# Reading a Nanobody Interface Around a Target Phenylalanine

## The site and its partner

A phenylalanine near the end of a helix is the most distinctive feature of this site. Its aromatic ring offers a broad nonpolar surface, yet acidic side chains sit close by. A binder here has to satisfy both greasy and charged neighbors.

The phenylalanine belongs to a DUF1266 domain-containing protein from Enterococcaceae, and the binder is a nanobody, a single antibody domain that reaches its target mainly through three loops, CDR1, CDR2 and CDR3. All structures and outcomes below are computed, not measured. Each verdict on binding is a calculated judgment, taken from how a structure prediction model rates the modelled interface.

Target sequence: MIEEILSFALLAELELLTKSTYLEKLDSYFITNSNNDLLLELEFMYENTNDAINKIFNSYFDNLDLQLFGKLLFQNIESIYLSNEFTINEFAQKMYLLWNLYIPYPINEKEPFWTLSYADDCLSYGDEKQTRFLYEKTFNYYH

Starting nanobody sequence: DVQLQASGGGSVQAGGSLRLSCVASQNLENFRLMGWYRQVPGSQRERVALISKDRTSLAGSVEGRFTISRDNAKNSIYLQMNNLKPEDSAVYYCRAINRATYWGQGTQVTVSS

A model of the two together, with the target as the first chain:
């Protein structure tokens, strides 16, 4: 539940999917879990996905299933990557923000999240092939 | 069953005010969350304002212009809409949530320039 909501909030914040898609997912869980105080707080945040991400990490950091979260997050990211909707530079900027800004320490230093930082470094040196290999390696980690 | 009766829509000129009312067939304390949503044809319903026992929240586009309130004695919530703009034109719906979601009938708000 929380892992999927967090994944959709991150994807919406990175503009990889719409805020309305995130809100539909949140509503589906809240209607069947209306006594859950965290979900009520998230409903009040509405389209403020940055606040939602921070609230989930601050409240649920120790209870978060990182394997499930990473799987749900990167399944959607992989689909978007393969669609070629974004240039490699646009995609890399979103992956850098994910790693640097939205995934908190120490999670961002764990495999496979740290690989996003290395992929961005490779692109900054002009090695697009290595960057793409590292993204694909990240996606395959959860397969 | 839960019934929600929305009213107070109408036509106003830009800069005008309207007050929407939503009367529930049950005590408002039975609902964890109530609110106002609006819809323009061809779009999804968007959240305008939310209210619970302890809190309120407003969409950024209406913050400072709209106010949501509740009156438990009248089983009602209200949306006070001030400084209305043409982009506020929509069908407005009230919603209530406990173990299911309930929608009121829409009330049309039309703001002319």

Residues are numbered sequentially along each chain, not by an antibody scheme. The phenylalanine is the target's Phe44. In the starting model, the binder's Leu33, Leu50, Ser52, Arg55 and Ser57 all pack on it. The binder's Arg47, from the framework, forms salt bridges with the target's Asp27 and Glu43, while Arg32 and Arg95 pair with Asp37 and Asp27. Each step below changes the best design so far, which at first is this starting nanobody.

## CDR2 over Phe44

The first step combines p.Leu50His, p.Thr56Val and p.Ala100Ser. In the binder, Leu50 packs on the target's Phe44, Thr56 only grazes that ring, and Ala100, in CDR3, lightly touches Ile31. The binder is altered by all three mutations, and its predicted grip on the target is thereby loosened. The model finds no reliable placement for the variant, so its new contacts cannot be read. Exchanging leucine for the more polar histidine may suit Phe44 poorly, but the three effects cannot be separated. The starting design stays in place.

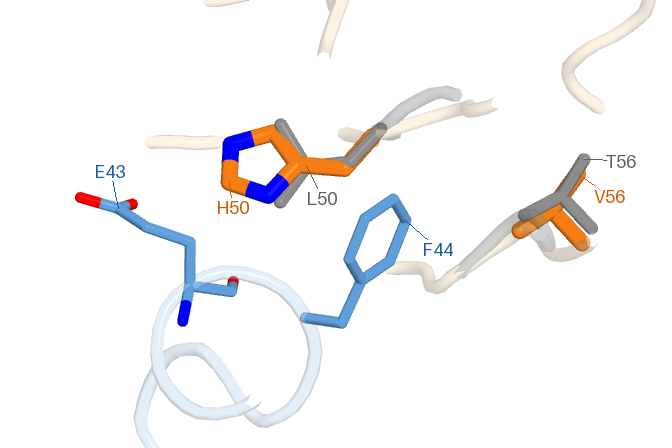
Close-up of p.Leu50His and p.Thr56Val near the target's Glu43 and Phe44, with old side chains in gray, new ones in orange and target residues in blue. The close-ups each come from a single predicted structure, whose polar contacts are dashed; the text counts only contacts that most of the models share.

The next step is p.Leu50Ile alone, a swap between two nonpolar side chains of equal size but different branching. Leu50 still packs on Phe44 beforehand. Here is the computed call for p.Leu50Ile: binding is down. The variant's pose is too uncertain to show what Ile50 touches. As isoleucine is also nonpolar, the shape of leucine probably matters here as well as its greasiness. The starting design is kept.

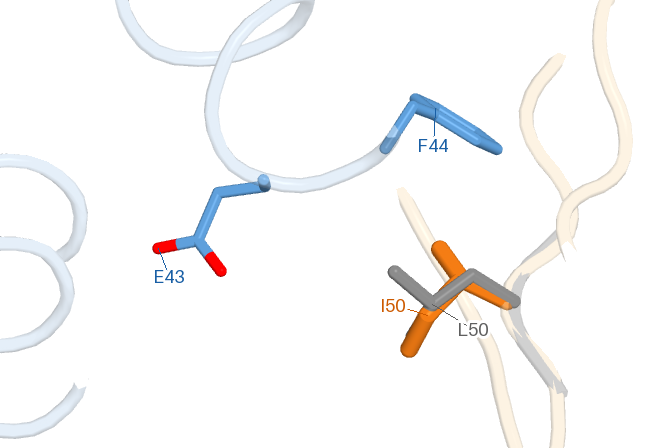
Close-up of p.Leu50Ile laid onto the earlier design's pose, with the target's Glu43 and Phe44.

## CDR1 and CDR3 on the helices

A step across all three loops joins p.Arg32Ser, p.Ser57Val and p.Ile97Trp. Arg32 in CDR1 packs on the target's Ser34 and Asn35 and forms a salt bridge with Asp37. Ser57 in CDR2 packs on Phe44 and hydrogen-bonds to its backbone, and Ile97 in CDR3 packs on Phe30. The triple variant is predicted to lose affinity for the target. No trustworthy arrangement emerges for the new side chains. Serine cannot replace arginine's positive charge opposite Asp37, which may contribute, though no single mutation can be blamed. The next step again begins from the starting design.

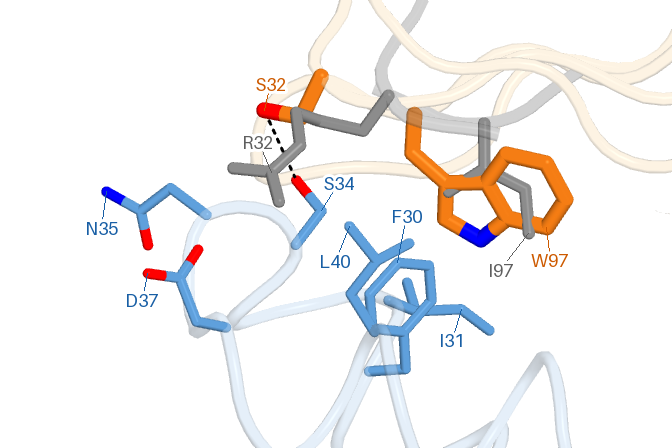
Close-up of p.Arg32Ser and p.Ile97Trp, with the target's Phe30, Ile31, Ser34, Asn35, Asp37 and Leu40.

Now p.Arg95Leu is made by itself. Arg95, in the binder's CDR3, forms a salt bridge with the target's Asp27. Binding-wise, the p.Arg95Leu variant is predicted to be impaired. What Leu95 does instead is unclear, because the modelled pose is not dependable. Leucine has no charge to offer Asp27, a plausible cost, although the binder's Arg47 also pairs with that aspartate. The mutation is not carried forward.

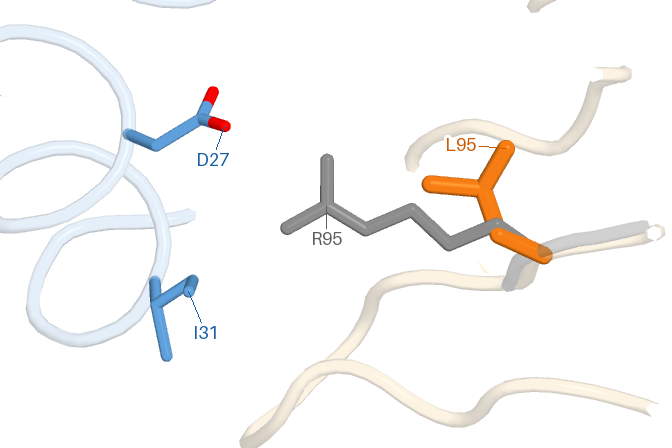
Close-up of p.Arg95Leu laid onto the earlier design's pose, with the target's Asp27 and Ile31.

Position 95 changes again in p.Ile51Trp, p.Arg95Tyr and p.Arg99Pro, made together. Ile51 has a slight contact with the target's Phe44, Arg95 pairs with Asp27, and Arg99 lightly meets Ile31. Note re this triple variant: the model expects weaker affinity for the target. It gives no pose firm enough for new contacts to be assigned. Tyrosine loses the full charge of arginine, while tryptophan and proline bring changes of size and shape, so the cause stays open. The starting design remains the best so far.

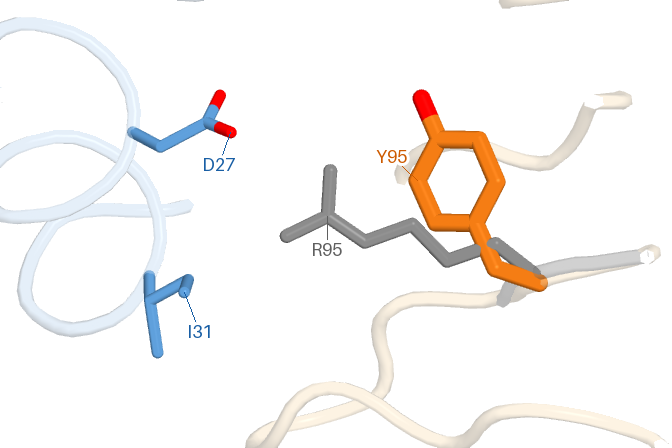
Close-up of p.Arg95Tyr laid onto the earlier design's pose, with the target's Asp27 and Ile31.

The mutation p.Leu33Lys puts a charge in CDR1, where Leu33 packs on the target's Phe30, Leu40, Glu43 and Phe44. Here's what p.Leu33Lys is predicted to do to this binder: it lowers affinity. The position of Lys33 against the target cannot be settled from the model. A charged lysine is probably a poor match for the nonpolar side chains around it, even with Glu43 nearby. Leu33 is retained.

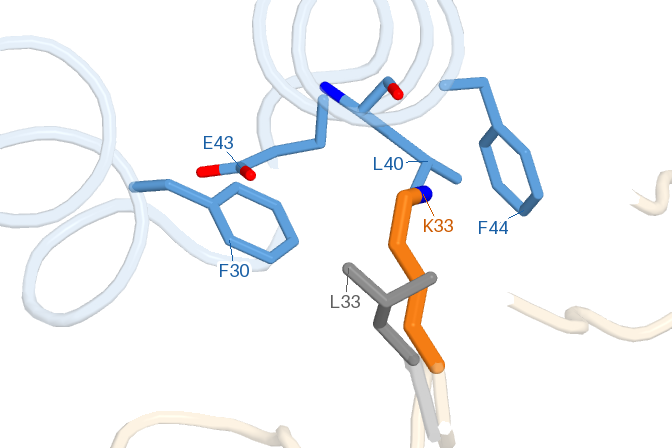
Close-up of p.Leu33Lys laid onto the earlier design's pose, with the target's Phe30, Leu40, Glu43 and Phe44.

Another joint step brings p.Leu50Asp, p.Thr56Phe and p.Arg95Phe. Before it, Leu50 packs on the target's Phe44, Thr56 brushes the same ring, and Arg95 holds its salt bridge with Asp27. The binder is altered at all three positions, and its modelled grip on the target is thereby loosened. Again the variant's contacts are left undefined. Aspartate places a negative charge near Glu43 and Phe44, which may be unfavorable, but the other two mutations could matter as much. The best design so far does not change.

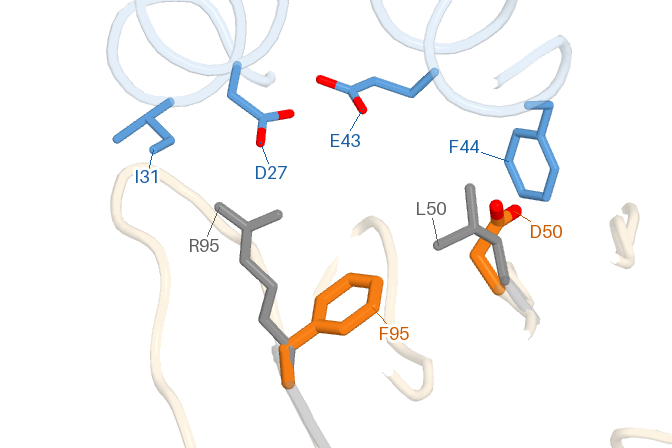
Close-up of p.Leu50Asp and p.Arg95Phe laid onto the earlier design's pose, with the target's Asp27, Ile31, Glu43 and Phe44.

With p.Arg32Gly, the CDR1 arginine is tested on its own. It packs on the target's Ser34 and Asn35 and pairs with Asp37. Here is the predicted call for p.Arg32Gly: binding is down. The model cannot place the altered binder with confidence. Glycine has no side chain, so both the charge and the packing of Arg32 are gone, a likely reason for the loss. Arg32 stays.

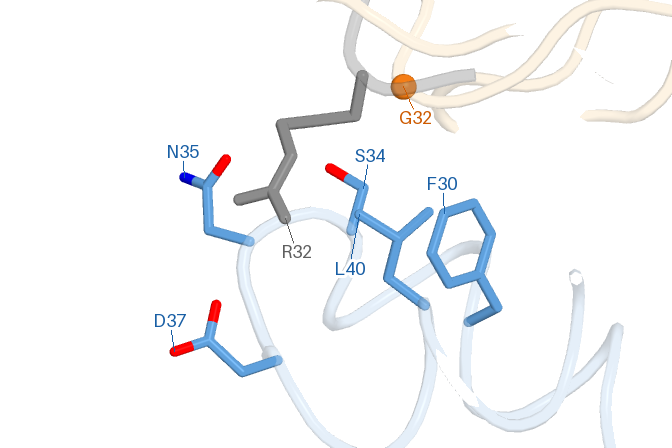
Close-up of p.Arg32Gly, with the target's Phe30, Ser34, Asn35, Asp37 and Leu40.

Back in CDR2, p.Leu50Trp replaces the leucine that packs on the target's Phe44 with a much larger aromatic side chain. The p.Leu50Trp variant is expected to lose affinity for the target. Whether Trp50 meets Phe44 at all cannot be told from so unsure a pose. Its bulk may be too great for the space that leucine fills. The starting design is still the one to improve on.

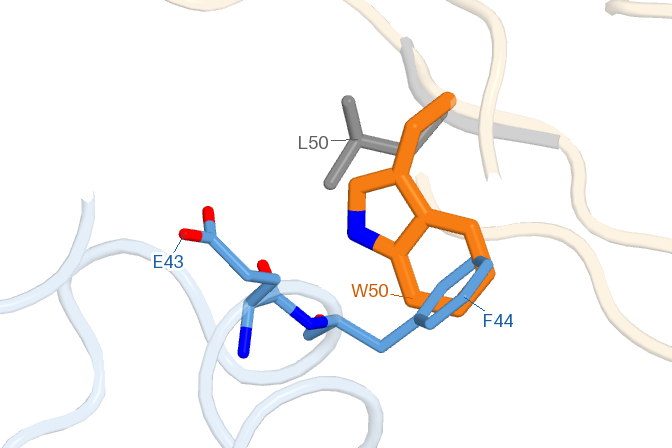
Close-up of p.Leu50Trp laid onto the earlier design's pose, with the target's Glu43 and Phe44.

The step p.Arg95Thr puts a small, uncharged polar side chain where Arg95 forms its salt bridge with the target's Asp27. Binding-wise, the p.Arg95Thr variant is computed to be impaired. No dependable contacts can be listed for Thr95. The lost positive charge is again a reasonable suspect, since threonine cannot form a salt bridge. This mutation is also set aside.

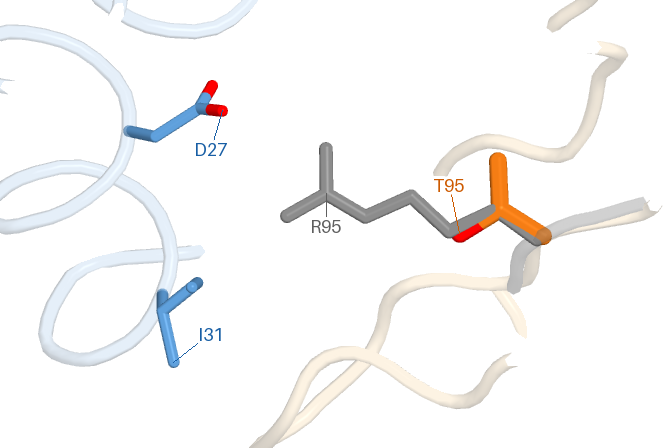
Close-up of p.Arg95Thr laid onto the earlier design's pose, with the target's Asp27 and Ile31.

## The trailing edge of CDR2

At p.Leu58Val, a nonpolar side chain becomes slightly smaller. Leu58 has no lasting contact with the target. Note re p.Leu58Val: the model says it improves affinity for the target. Val58 has no lasting contact either, but the binder's Arg47 now packs on the target's Leu23. The contacts do not show how the mutation leads to this, so the gain is largely unexplained. The Val58 variant becomes the best design so far.

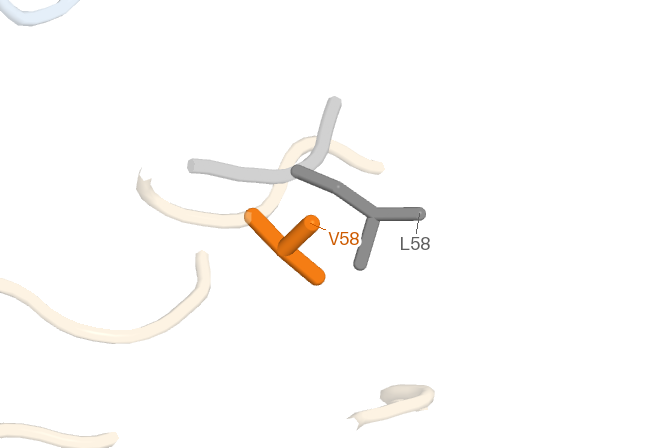
Close-up of p.Leu58Val, where no target residue is close enough to be drawn.

From this new design comes p.Ser57Asn. Ser57 now has only a marginal contact with the target's Phe44. Here's what p.Ser57Asn is predicted to do to this binder: it lowers affinity, and by a large margin. The interface is no longer modelled reliably, so the role of Asn57 is hidden. Asparagine is larger than serine, and the extra bulk may not fit. The Val58 design is kept.

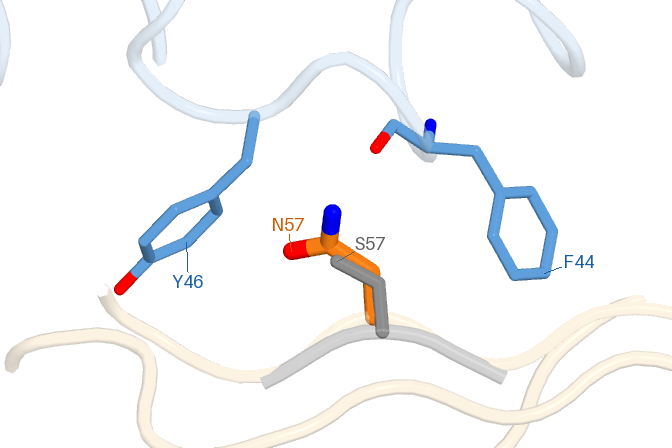
Close-up of p.Ser57Asn laid onto the earlier design's pose, with the target's Phe44 and Tyr46.

Next, p.Ser52Leu changes a small polar residue that packs on the target's Phe44 into a larger nonpolar one. The binder is altered by p.Ser52Leu, and its predicted grip on the target is thereby greatly loosened. The model offers no clear view of Leu52. Greasiness alone should suit Phe44, so the likelier problem is size. Ser52 remains in the best design so far.

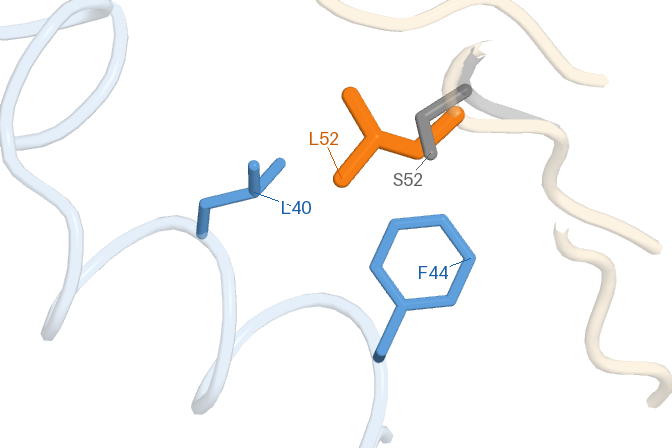
Close-up of p.Ser52Leu laid onto the earlier design's pose, with the target's Leu40 and Phe44.

The mutation p.Ser57Gly removes the side chain at position 57, where serine has its marginal contact with the target's Phe44. Here is the computed call for p.Ser57Gly: binding is up, and strongly. The backbone of Gly57 now hydrogen-bonds to the target's Tyr46, while Arg47 gives up its packing on Leu23. Without a side chain, the loop may approach Tyr46 more easily. Gly57 joins Val58 in the best design so far.

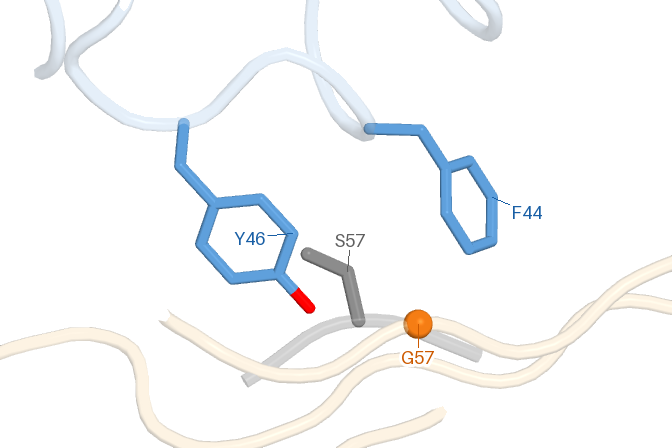
Close-up of p.Ser57Gly, with the target's Phe44 and Tyr46.

With p.Ser52Ala, the small residue packed on the target's Phe44 loses its hydroxyl group. The p.Ser52Ala variant is predicted to keep roughly the affinity of the best design so far. Ala52 still packs on Phe44. The hydroxyl therefore seems to add little, and a small side chain seems to be enough. As nothing is gained, Ser52 is retained.

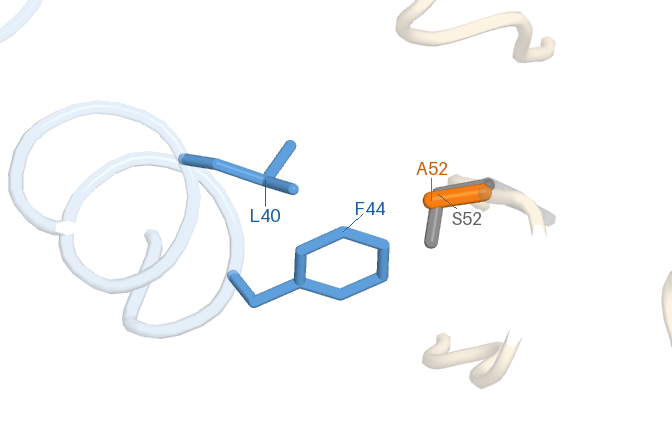
Close-up of p.Ser52Ala, with the target's Leu40 and Phe44.

## CDR3 and CDR1 revisited

In p.Asn98Gly, a CDR3 residue whose backbone hydrogen-bonds to the target's Ser34 loses its side chain. Binding-wise, the p.Asn98Gly variant is predicted to be impaired. Gly98 makes only a faint contact with Ile31, and the hydrogen bond to Ser34 is absent. The binder's Gln44 also loses a hydrogen bond to the target's Glu24. Glycine's lack of a side chain may leave this loop less settled. Asn98 stays.

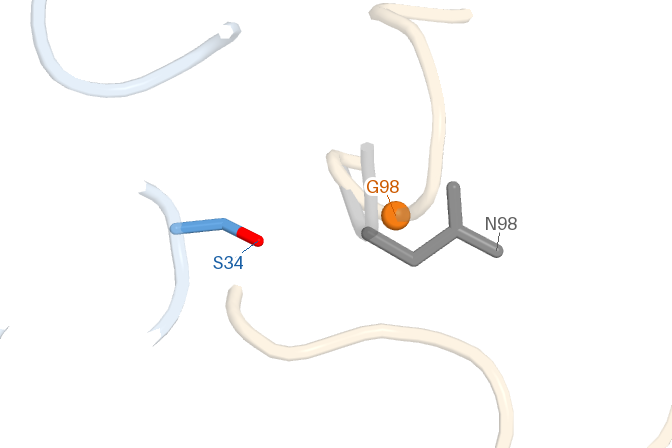
Close-up of p.Asn98Gly, with the target's Ser34.

A further step combines p.Arg32Lys, p.Ser52Ala and p.Arg95Tyr. Arg32 packs on the target's Ser34, hydrogen-bonds to its backbone and pairs with Asp37. Ser52 packs on Phe44, and Arg95 forms its salt bridge with Asp27. Note re this triple variant: it is predicted to improve affinity for the target.

Lys32 still packs on Ser34 but now hydrogen-bonds to the backbone of Ile31. Ala52 keeps its place on Phe44, and Tyr95 has only a weak contact with Asp27. Elsewhere, Arg47 packs on Leu23 and its backbone hydrogen-bonds to Glu47, while Ile97 packs on Asp27. In exchange, Leu33 no longer packs on Leu40, and hydrogen bonds from Gln44 to Glu24 and from the backbone of Leu50 to Tyr46 disappear. Arg47's continued pairing with Asp27 may soften the loss of Arg95, but the gain belongs to the combination. All three mutations are carried forward.

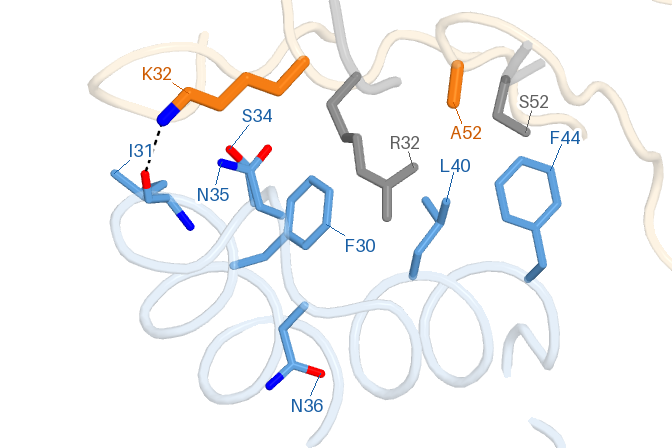
Close-up of p.Arg32Lys and p.Ser52Ala, with the target's Phe30, Ile31, Ser34, Asn35, Asn36, Leu40 and Phe44.

## The finished interface

This last variant is the overall best. It carries Lys32, Ala52, Gly57, Val58 and Tyr95, and its predicted binding is far better than that of the starting nanobody.

Final nanobody sequence: DVQLQASGGGSVQAGGSLRLSCVASQNLENFKLMGWYRQVPGSQRERVALIAKDRTGVAGSVEGRFTISRDNAKNSIYLQMNNLKPEDSAVYYCYAINRATYWGQGTQVTVSS

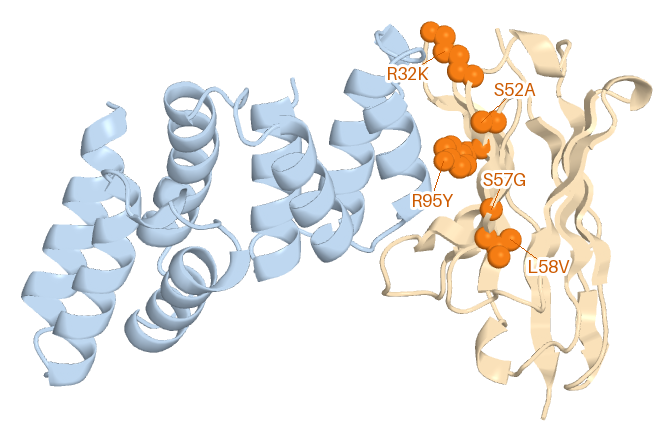
The whole final complex, with the target in pale blue, the binder in pale orange and the side chains that differ from the start shown as orange spheres.

## What this target wants from a binder

The predictions favor a fitted nonpolar surface over the target's Phe44. Leucine is the best choice tried at binder position 50: isoleucine and tryptophan each fail alone, and histidine and aspartate fail in company. Leu33 also appears worth keeping nonpolar, though lysine is its only tested replacement. At position 52, small residues are favored. Alanine matches serine, while leucine is much worse.

Beside Tyr46, the predictions favor glycine at position 57, where the backbone can make the contact. Asparagine is strongly disfavored there, and valine does poorly as part of a triple change. Valine is preferred to leucine at position 58, for reasons the contacts leave open.

The acidic side of the site favors positive charge. Arg47 reaches both Asp27 and Glu43 throughout and is never varied, so its importance is inferred from its contacts alone. At position 32, glycine fails alone and serine fails in company, while lysine is accepted within an improved combination. Position 95 is less clear-cut. Leucine and threonine each weaken the early design, and phenylalanine and tyrosine do so in company, yet tyrosine also belongs to the best design. Arginine there is useful in some settings, not essential in all.

In CDR3, Asn98 is favored over glycine, and Ile97 makes useful nonpolar contact, with tryptophan tested only alongside other changes. Overall, the predictions advise against bulk at positions 52 and 57, against any tested replacement of Leu50, and against giving up the charge at position 32.